User: A lone tyrosine sits among the acidic side chains of this site on a Chromatiaceae protein, the Cytochrome C Planctomycete-type domain-containing protein. What does a nanobody need here?

Target: MKTTMNASVIVLPLAMCLSACGQQPNVTFKKDVQPILNTHCAECHLKGGQGFEASGFLVESYESVMKGTKFGPVVVAGDPLSSSLYRLVAGEVDQSIRMPHGKDPISETQIATIEQWIEQGAKKD

Starting nanobody: EVQLVESGGGLVQAGESLRLSCAASGSISSFFSMGWYRQPPGKQREGVAAIYRGRGTLYAESVKGRFAISKANAKNTVYLQMNSLRPEDTAVYYCKVLLQNVYYWGQGTQVTVSS

A model of the two together, with the target as the first chain:
């Protein structure tokens, strides 16, 4: 005697649009910060770059950014004022060490994105 | 467009207090952040204190325990209470806000602390 029970339950996924109306996405590394770093910092801060050779700072991944330089972290999660990544791109340091070095400053909108990311906890996703 | 007007600067002796005010032309409850920055003579502008919307306050290490940032939403005003002032606090103090991913700056107010 073979007993077969077939139950098909169709569960409609909840529309993500409803969640998005009340929950603006936080600023994240992958979506918002990595593109800025790829555009403006990677020439010098990937392996073989002059900035990497000087400081050990790699911008290639979340993990490398959070590891920081040979002198220590550049991001203090939750604290943009203490984070040298923010201060360096915002020009709140001696002009000779401002970043990007030897290039025009990144835009104020891009600086604001980095500040918001750090304040919100410097999250990967 | 947000306009910011700082006031309350002046000349004081070391150990005295000052309170800076930053009056905004828009509702400060909508700002993502509000903060105070300073530029000492011959040096780069540096962050002093900030309030982030819905979050606590942050301070530069050099001013922790001496300075207090606050706001009055009904007056659209951000304050910086500066206690136990030192000569190294001498600077032009600027108000800065962040609204909709755009920074707005005030014109600055001079604070001079004599020993």

Reply: All structures and binding outcomes here are computed estimates, and none has been measured. Numbering is sequential along each chain, with no antibody scheme. That tyrosine, target Tyr86, initially hydrogen-bonds to binder Tyr37 and Lys96, while the CDR loops meet a target helix bearing Glu115, Gln116 and Glu119.

User: The first round makes the replacements L58R and N101R. Binder Leu58 rests on target Asp79, and binder Asn101 touches Thr109 and hydrogen-bonds to Gln116. What happens?

Reply: The modelled interface improves, making this the running best. Arg58 forms a salt bridge with target Glu119 and a hydrogen bond to the Gly78 backbone, while Arg101 pairs with target Asp32. Positive charge probably suits this acidic surface, though neither replacement is tested alone.

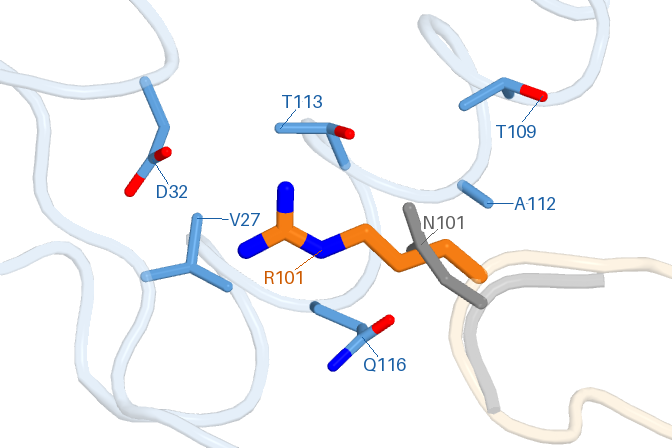
N101R near target Asp32, Thr109 and Gln116, with the old binder laid onto the new pose, the old side chain gray, the new orange and target residues blue. In every panel, a dashed line is a polar contact in that particular model; the text follows the consensus of the predictions, so the two can differ.

User: What about S30R with R55K? Binder Ser30 grazes target Gln24; binder Arg55 lies against Gln120 and engages both the charge and backbone of Glu119.

Reply: Predicted affinity falls. Arg30 gains nothing, Lys55 merely touches target Glu119, and binder Arg58 loses its bridge there. The lost polar contacts may be responsible.

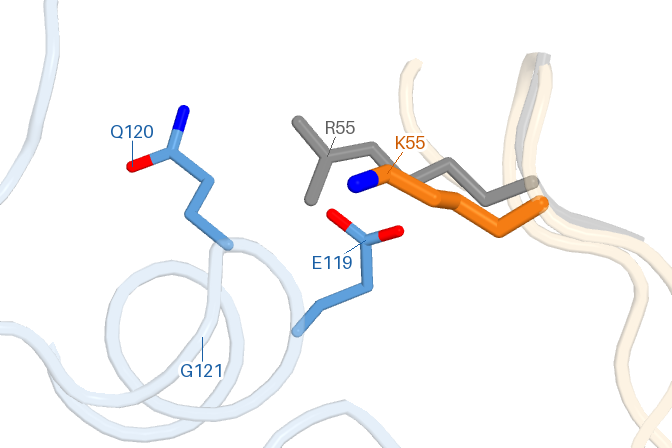
R55K beside target Glu119, Gln120 and Gly121.

User: And R55K alone, replacing that same partner of target Glu119?

Reply: It also comes out behind in the prediction. Lysine keeps neither the salt bridge nor the backbone hydrogen bond, suggesting that arginine's broader, forked tip matters in this pose.

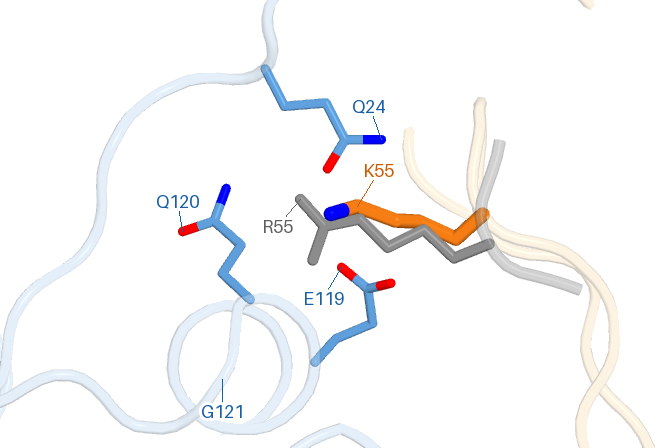
R55K with target Gln24, Glu119 and Gln120.

User: Next are K96N and Y103K in CDR3. Lys96 bonds to target Tyr86 and Glu115; Tyr103 covers target Glu108, Ile111 and Ala112 and hydrogen-bonds to Glu115.

Reply: The modelled interface deteriorates. Asn96 makes no lasting contact, and Lys103 takes over the old lysine's partners. Relocating the charge apparently cannot make up for the ring's lost packing.

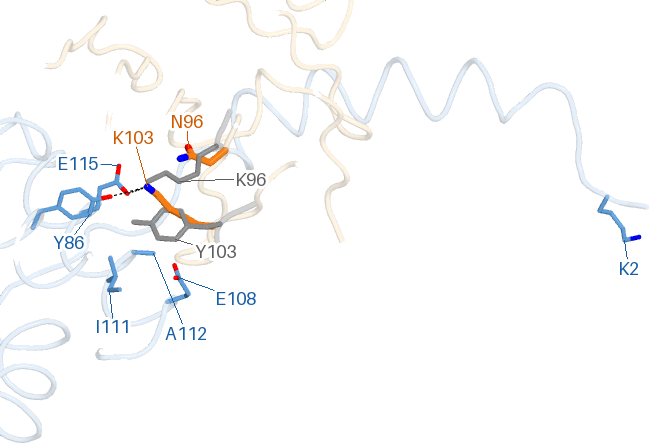
K96N and Y103K around target Tyr86, Ile111 and Glu115.

User: How does Y103H fare, changing the ring against that same helix?

Reply: Predicted affinity rises, and Y103H joins the running best. His103 retains most of the packing and hydrogen-bonds to both target Glu108 and Glu115, so a compact polar ring seems to fit well. Elsewhere, binder Ser33 replaces Tyr52 as a partner of Glu115, and binder Arg55 loses its salt bridge to Glu119.

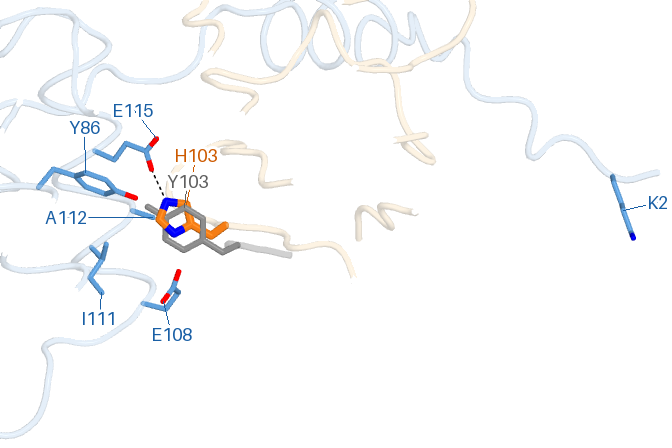
Y103H among target Glu108, Ile111, Ala112 and Glu115.

User: Now F32Y and Q100N. Phe32, in CDR1, contacts target Gln24, Gln116, Glu119 and Gln120; Gln100, in CDR3, touches target Gln24 and hydrogen-bonds to Gln116.

Reply: Predicted affinity decreases sharply. Tyr32 adds hydrogen bonds to target Glu119 and Gln120, but Asn100 loses steady contact, perhaps being too short, and binder Ser33 releases Glu115. Either replacement could be at fault.

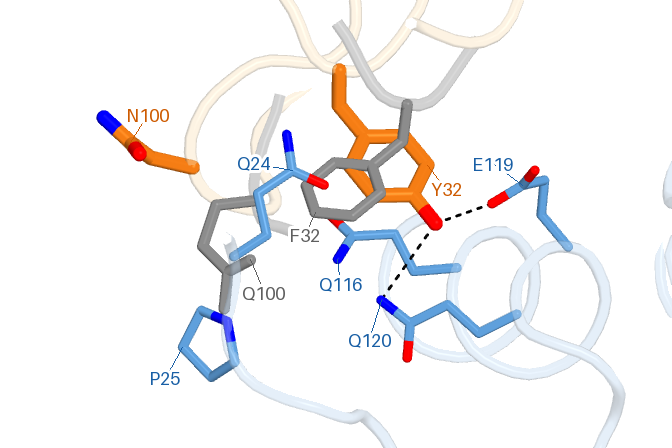
F32Y and Q100N near target Gln24, Gln116, Glu119 and Gln120.

User: What does S33Y do to the CDR1 serine that hydrogen-bonds to target Glu115?

Reply: It comes out far behind in the prediction. The nanobody has no reliable placement, so the new contacts are unknown; plausibly there is no room for a ring.

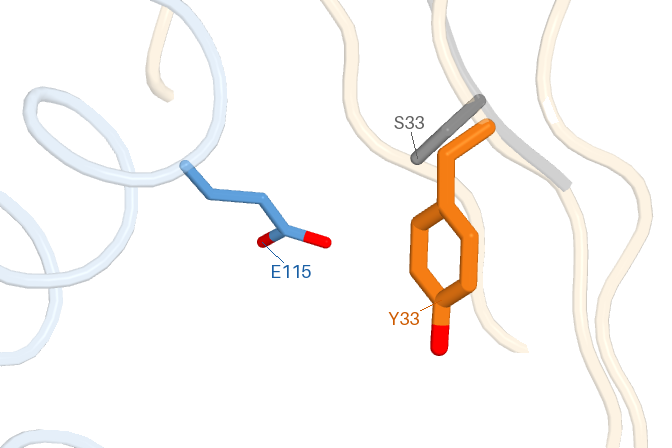
S33Y beside target Glu115.

User: Consider Y52D with R55K, both in CDR2. Tyr52 spans target Asp79, Pro80, Leu81 and Glu119, bonding to the Leu81 backbone. Arg55 now touches target Gly78 and bonds to the Glu119 and Gln120 backbones.

Reply: Predicted affinity decreases. Asp52 puts negative charge near target Glu119, and Lys55 finds no stable partner. Repulsion and lost packing are likely contributors.

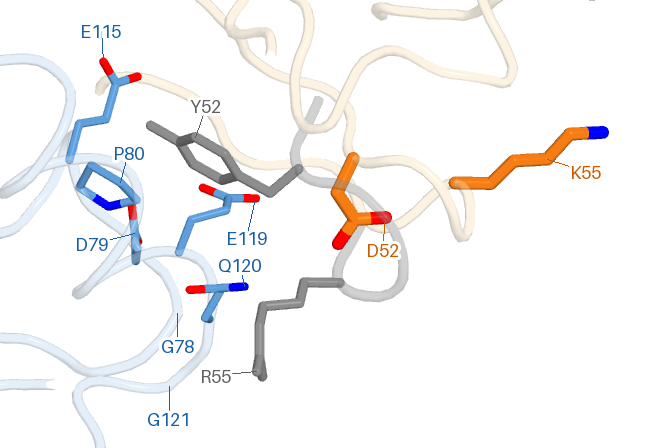
Y52D and R55K near target Gly78, Asp79, Pro80 and Glu119.

User: And Q100Y, where the binder's glutamine meets target Gln24 and Gln116?

Reply: The prediction is essentially level, so the running best stands. Tyr100 lies against target Gln24 and Pro25, possibly offsetting the lost hydrogen bond with packing.

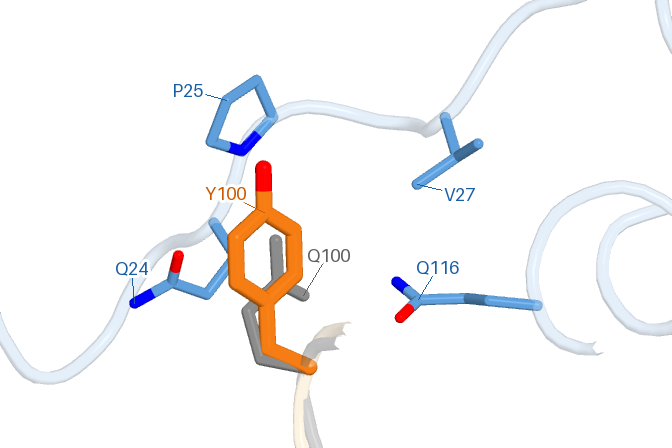
Q100Y with target Gln24, Pro25 and Gln116.

User: What about F32P, replacing the ring over target Gln24, Gln116, Glu119 and Gln120?

Reply: The modelled interface deteriorates. Of those residues, Pro32 reaches only Gln24. Proline probably covers too little of the helix and may also reshape the loop.

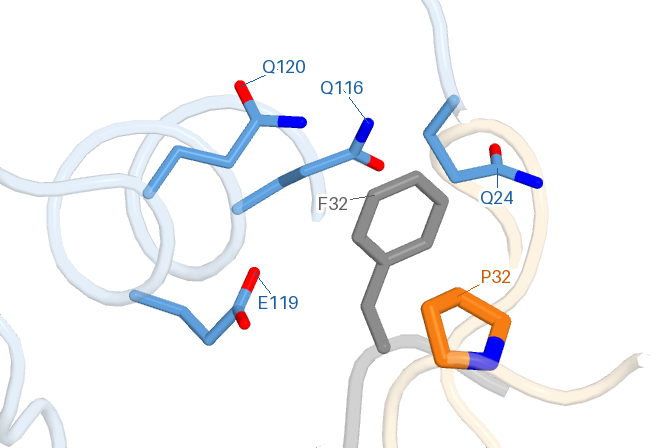
F32P near target Gln24, Gln116, Glu119 and Gln120.

User: Y52H changes the ring lying along target Asp79 to Leu81. How does that go?

Reply: Predicted affinity falls steeply, and no dependable binding arrangement emerges. Histidine may be too polar to stand in for tyrosine here, but there are no contacts to confirm it.

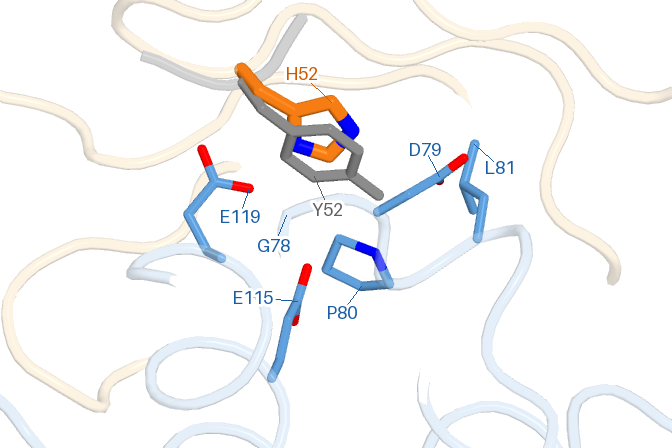
Y52H with target Asp79, Pro80, Leu81 and Glu119.

User: Then F32W with Y52I, at the binder's rings on the target helix and the Pro80 patch?

Reply: Predicted affinity holds about steady, and neither is kept. Trp32 rests on target Gln116, Ile52 meets target Pro80 and Glu119, and binder Ser33 switches from Glu115 to Glu119. Hydrophobic bulk seems sufficient in this combination.

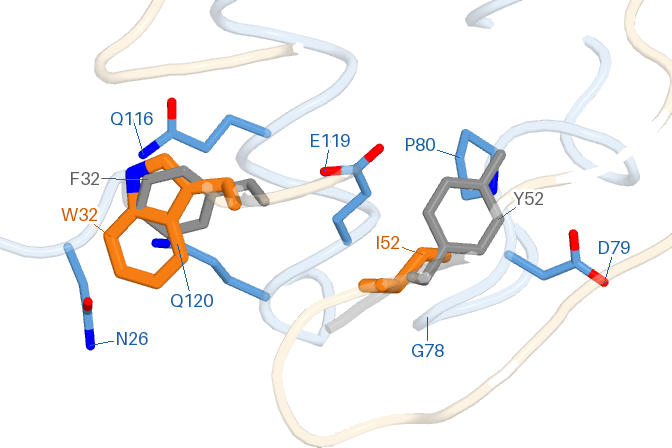
F32W and Y52I near target Pro80, Gln116 and Glu119.

User: This round pairs R55K with Y59S. Binder Arg55 still meets target Gly78 and the Glu119 and Gln120 backbones; Tyr59, in CDR2, just brushes target Leu81.

Reply: The pair comes out ahead in the prediction and enters the running best. Lys55 touches target Gly78, Ser59 still only brushes Leu81, and the backbone of binder Gly54 gains a hydrogen bond to Glu119. Arginine may be more dispensable with its salt bridge already gone, but the contacts don't clearly explain the gain, and neither replacement can take sole credit.

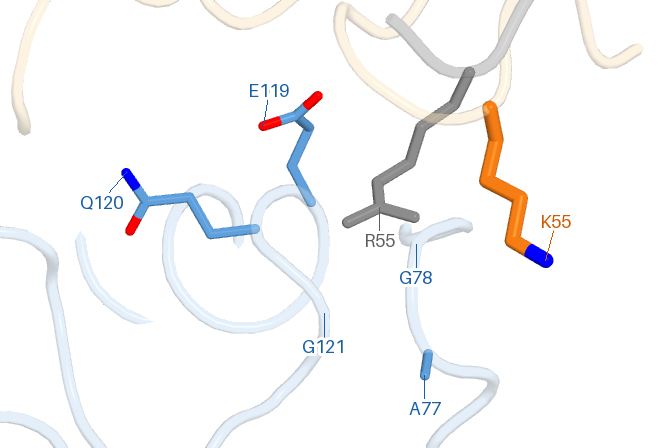
R55K near target Ala77, Gly78, Glu119 and Gln120.

User: What about F32S and Y52K? Binder Phe32 now covers target Gln116 and Gln120, and binder Tyr52 remains on the Pro80 patch.

Reply: The modelled interface deteriorates badly, leaving no trustworthy placement. Losing hydrophobic bulk at both positions is a plausible cause.

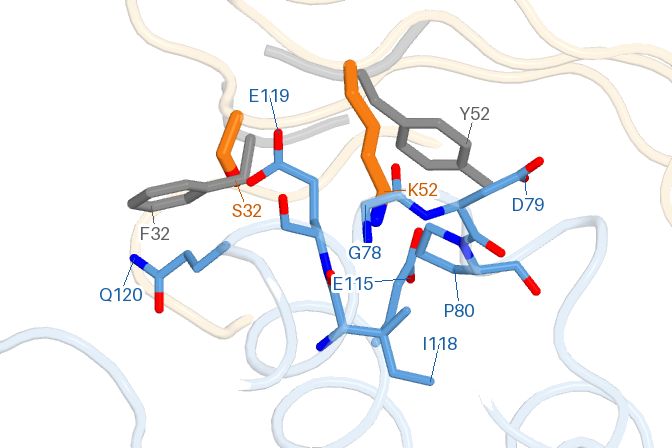
F32S and Y52K, laid onto the earlier design's pose, near target Pro80, Glu119 and Gln120.

User: And F32L with K55T, changing that same phenylalanine and the lysine against target Gly78?

Reply: Predicted affinity falls. Leu32 touches target Gln24 and Gln116 but misses Gln120, while Thr55 hydrogen-bonds to the Gly78 backbone. Binder Gln100 loses its bond to Gln116, and the losses apparently outweigh the gains.

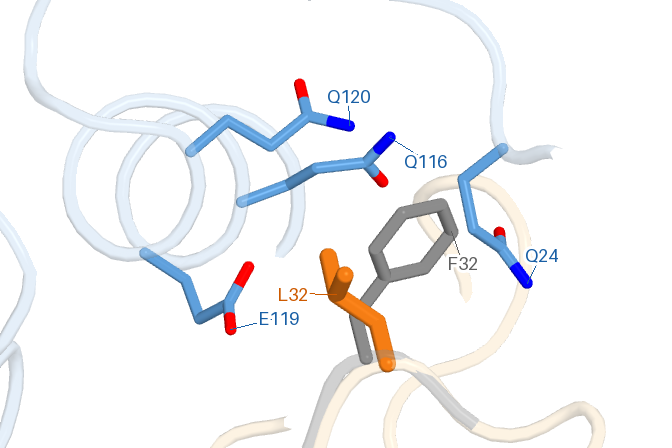
F32L with target Gln24, Gln116 and Gln120.

User: How about A50I and L98T? Ala50, in CDR2, skims target Leu81; Leu98, in CDR3, nestles against target Ala112, Glu115 and Gln116.

Reply: This comes out far behind in the prediction. Ile50 gains packing against Leu81, but Thr98 scarcely reaches the helix, and binder Ser33 and Arg45 lose their bonds to target Glu115 and Glu92. Threonine may leave a gap, or isoleucine may shift the pose.

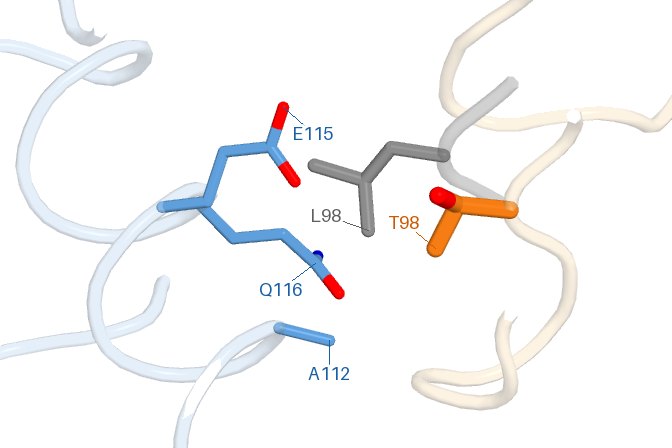
L98T beside target Ala112, Glu115 and Gln116.

User: Which design is best overall?

Reply: The one carrying R55K, L58R, Y59S, N101R and Y103H, whose confidently modelled interface comes out far ahead of the start: EVQLVESGGGLVQAGESLRLSCAASGSISSFFSMGWYRQPPGKQREGVAAIYRGKGTRSAESVKGRFAISKANAKNTVYLQMNSLRPEDTAVYYCKVLLQRVHYWGQGTQVTVSS

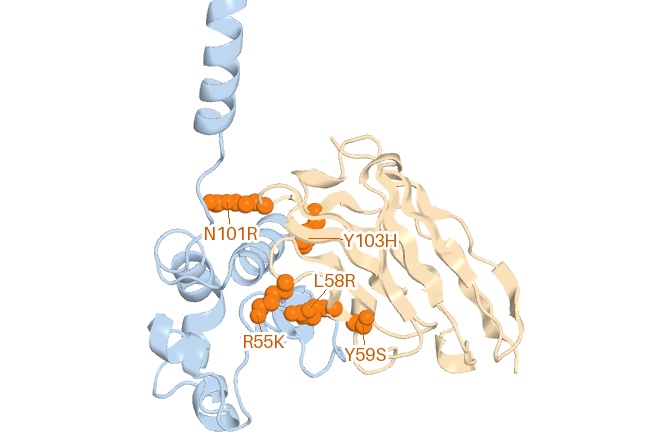
The whole final complex, with the target pale blue, the binder pale orange and side chains that differ from the start as orange spheres.

User: So what does this target want?

Reply: The predictions favor positive charges and hydrogen-bond donors facing its acidic residues. Target Glu115 is a hub, held by binder Ser33, Lys96 and His103, and that histidine also reaches Glu108. Around it, binder Arg45, Arg58 and Arg101 pair with target Glu92, Asp79 and Asp32, respectively.

They also favor hydrophobic cover from the binder: a large nonpolar ring at 32, tyrosine at 52 (or isoleucine alongside Trp32), and probably leucine at 98. Position 100 accepts glutamine or tyrosine, while the choice at 55 appears to depend on its surroundings.

They argue against a bulky ring at 33 and against histidine at 52 or proline at 32. Less certainly, since these come in pairs, they disfavor charge at 52, tyrosine or smaller side chains at 32, and shorter side chains at 96, 98 and 100.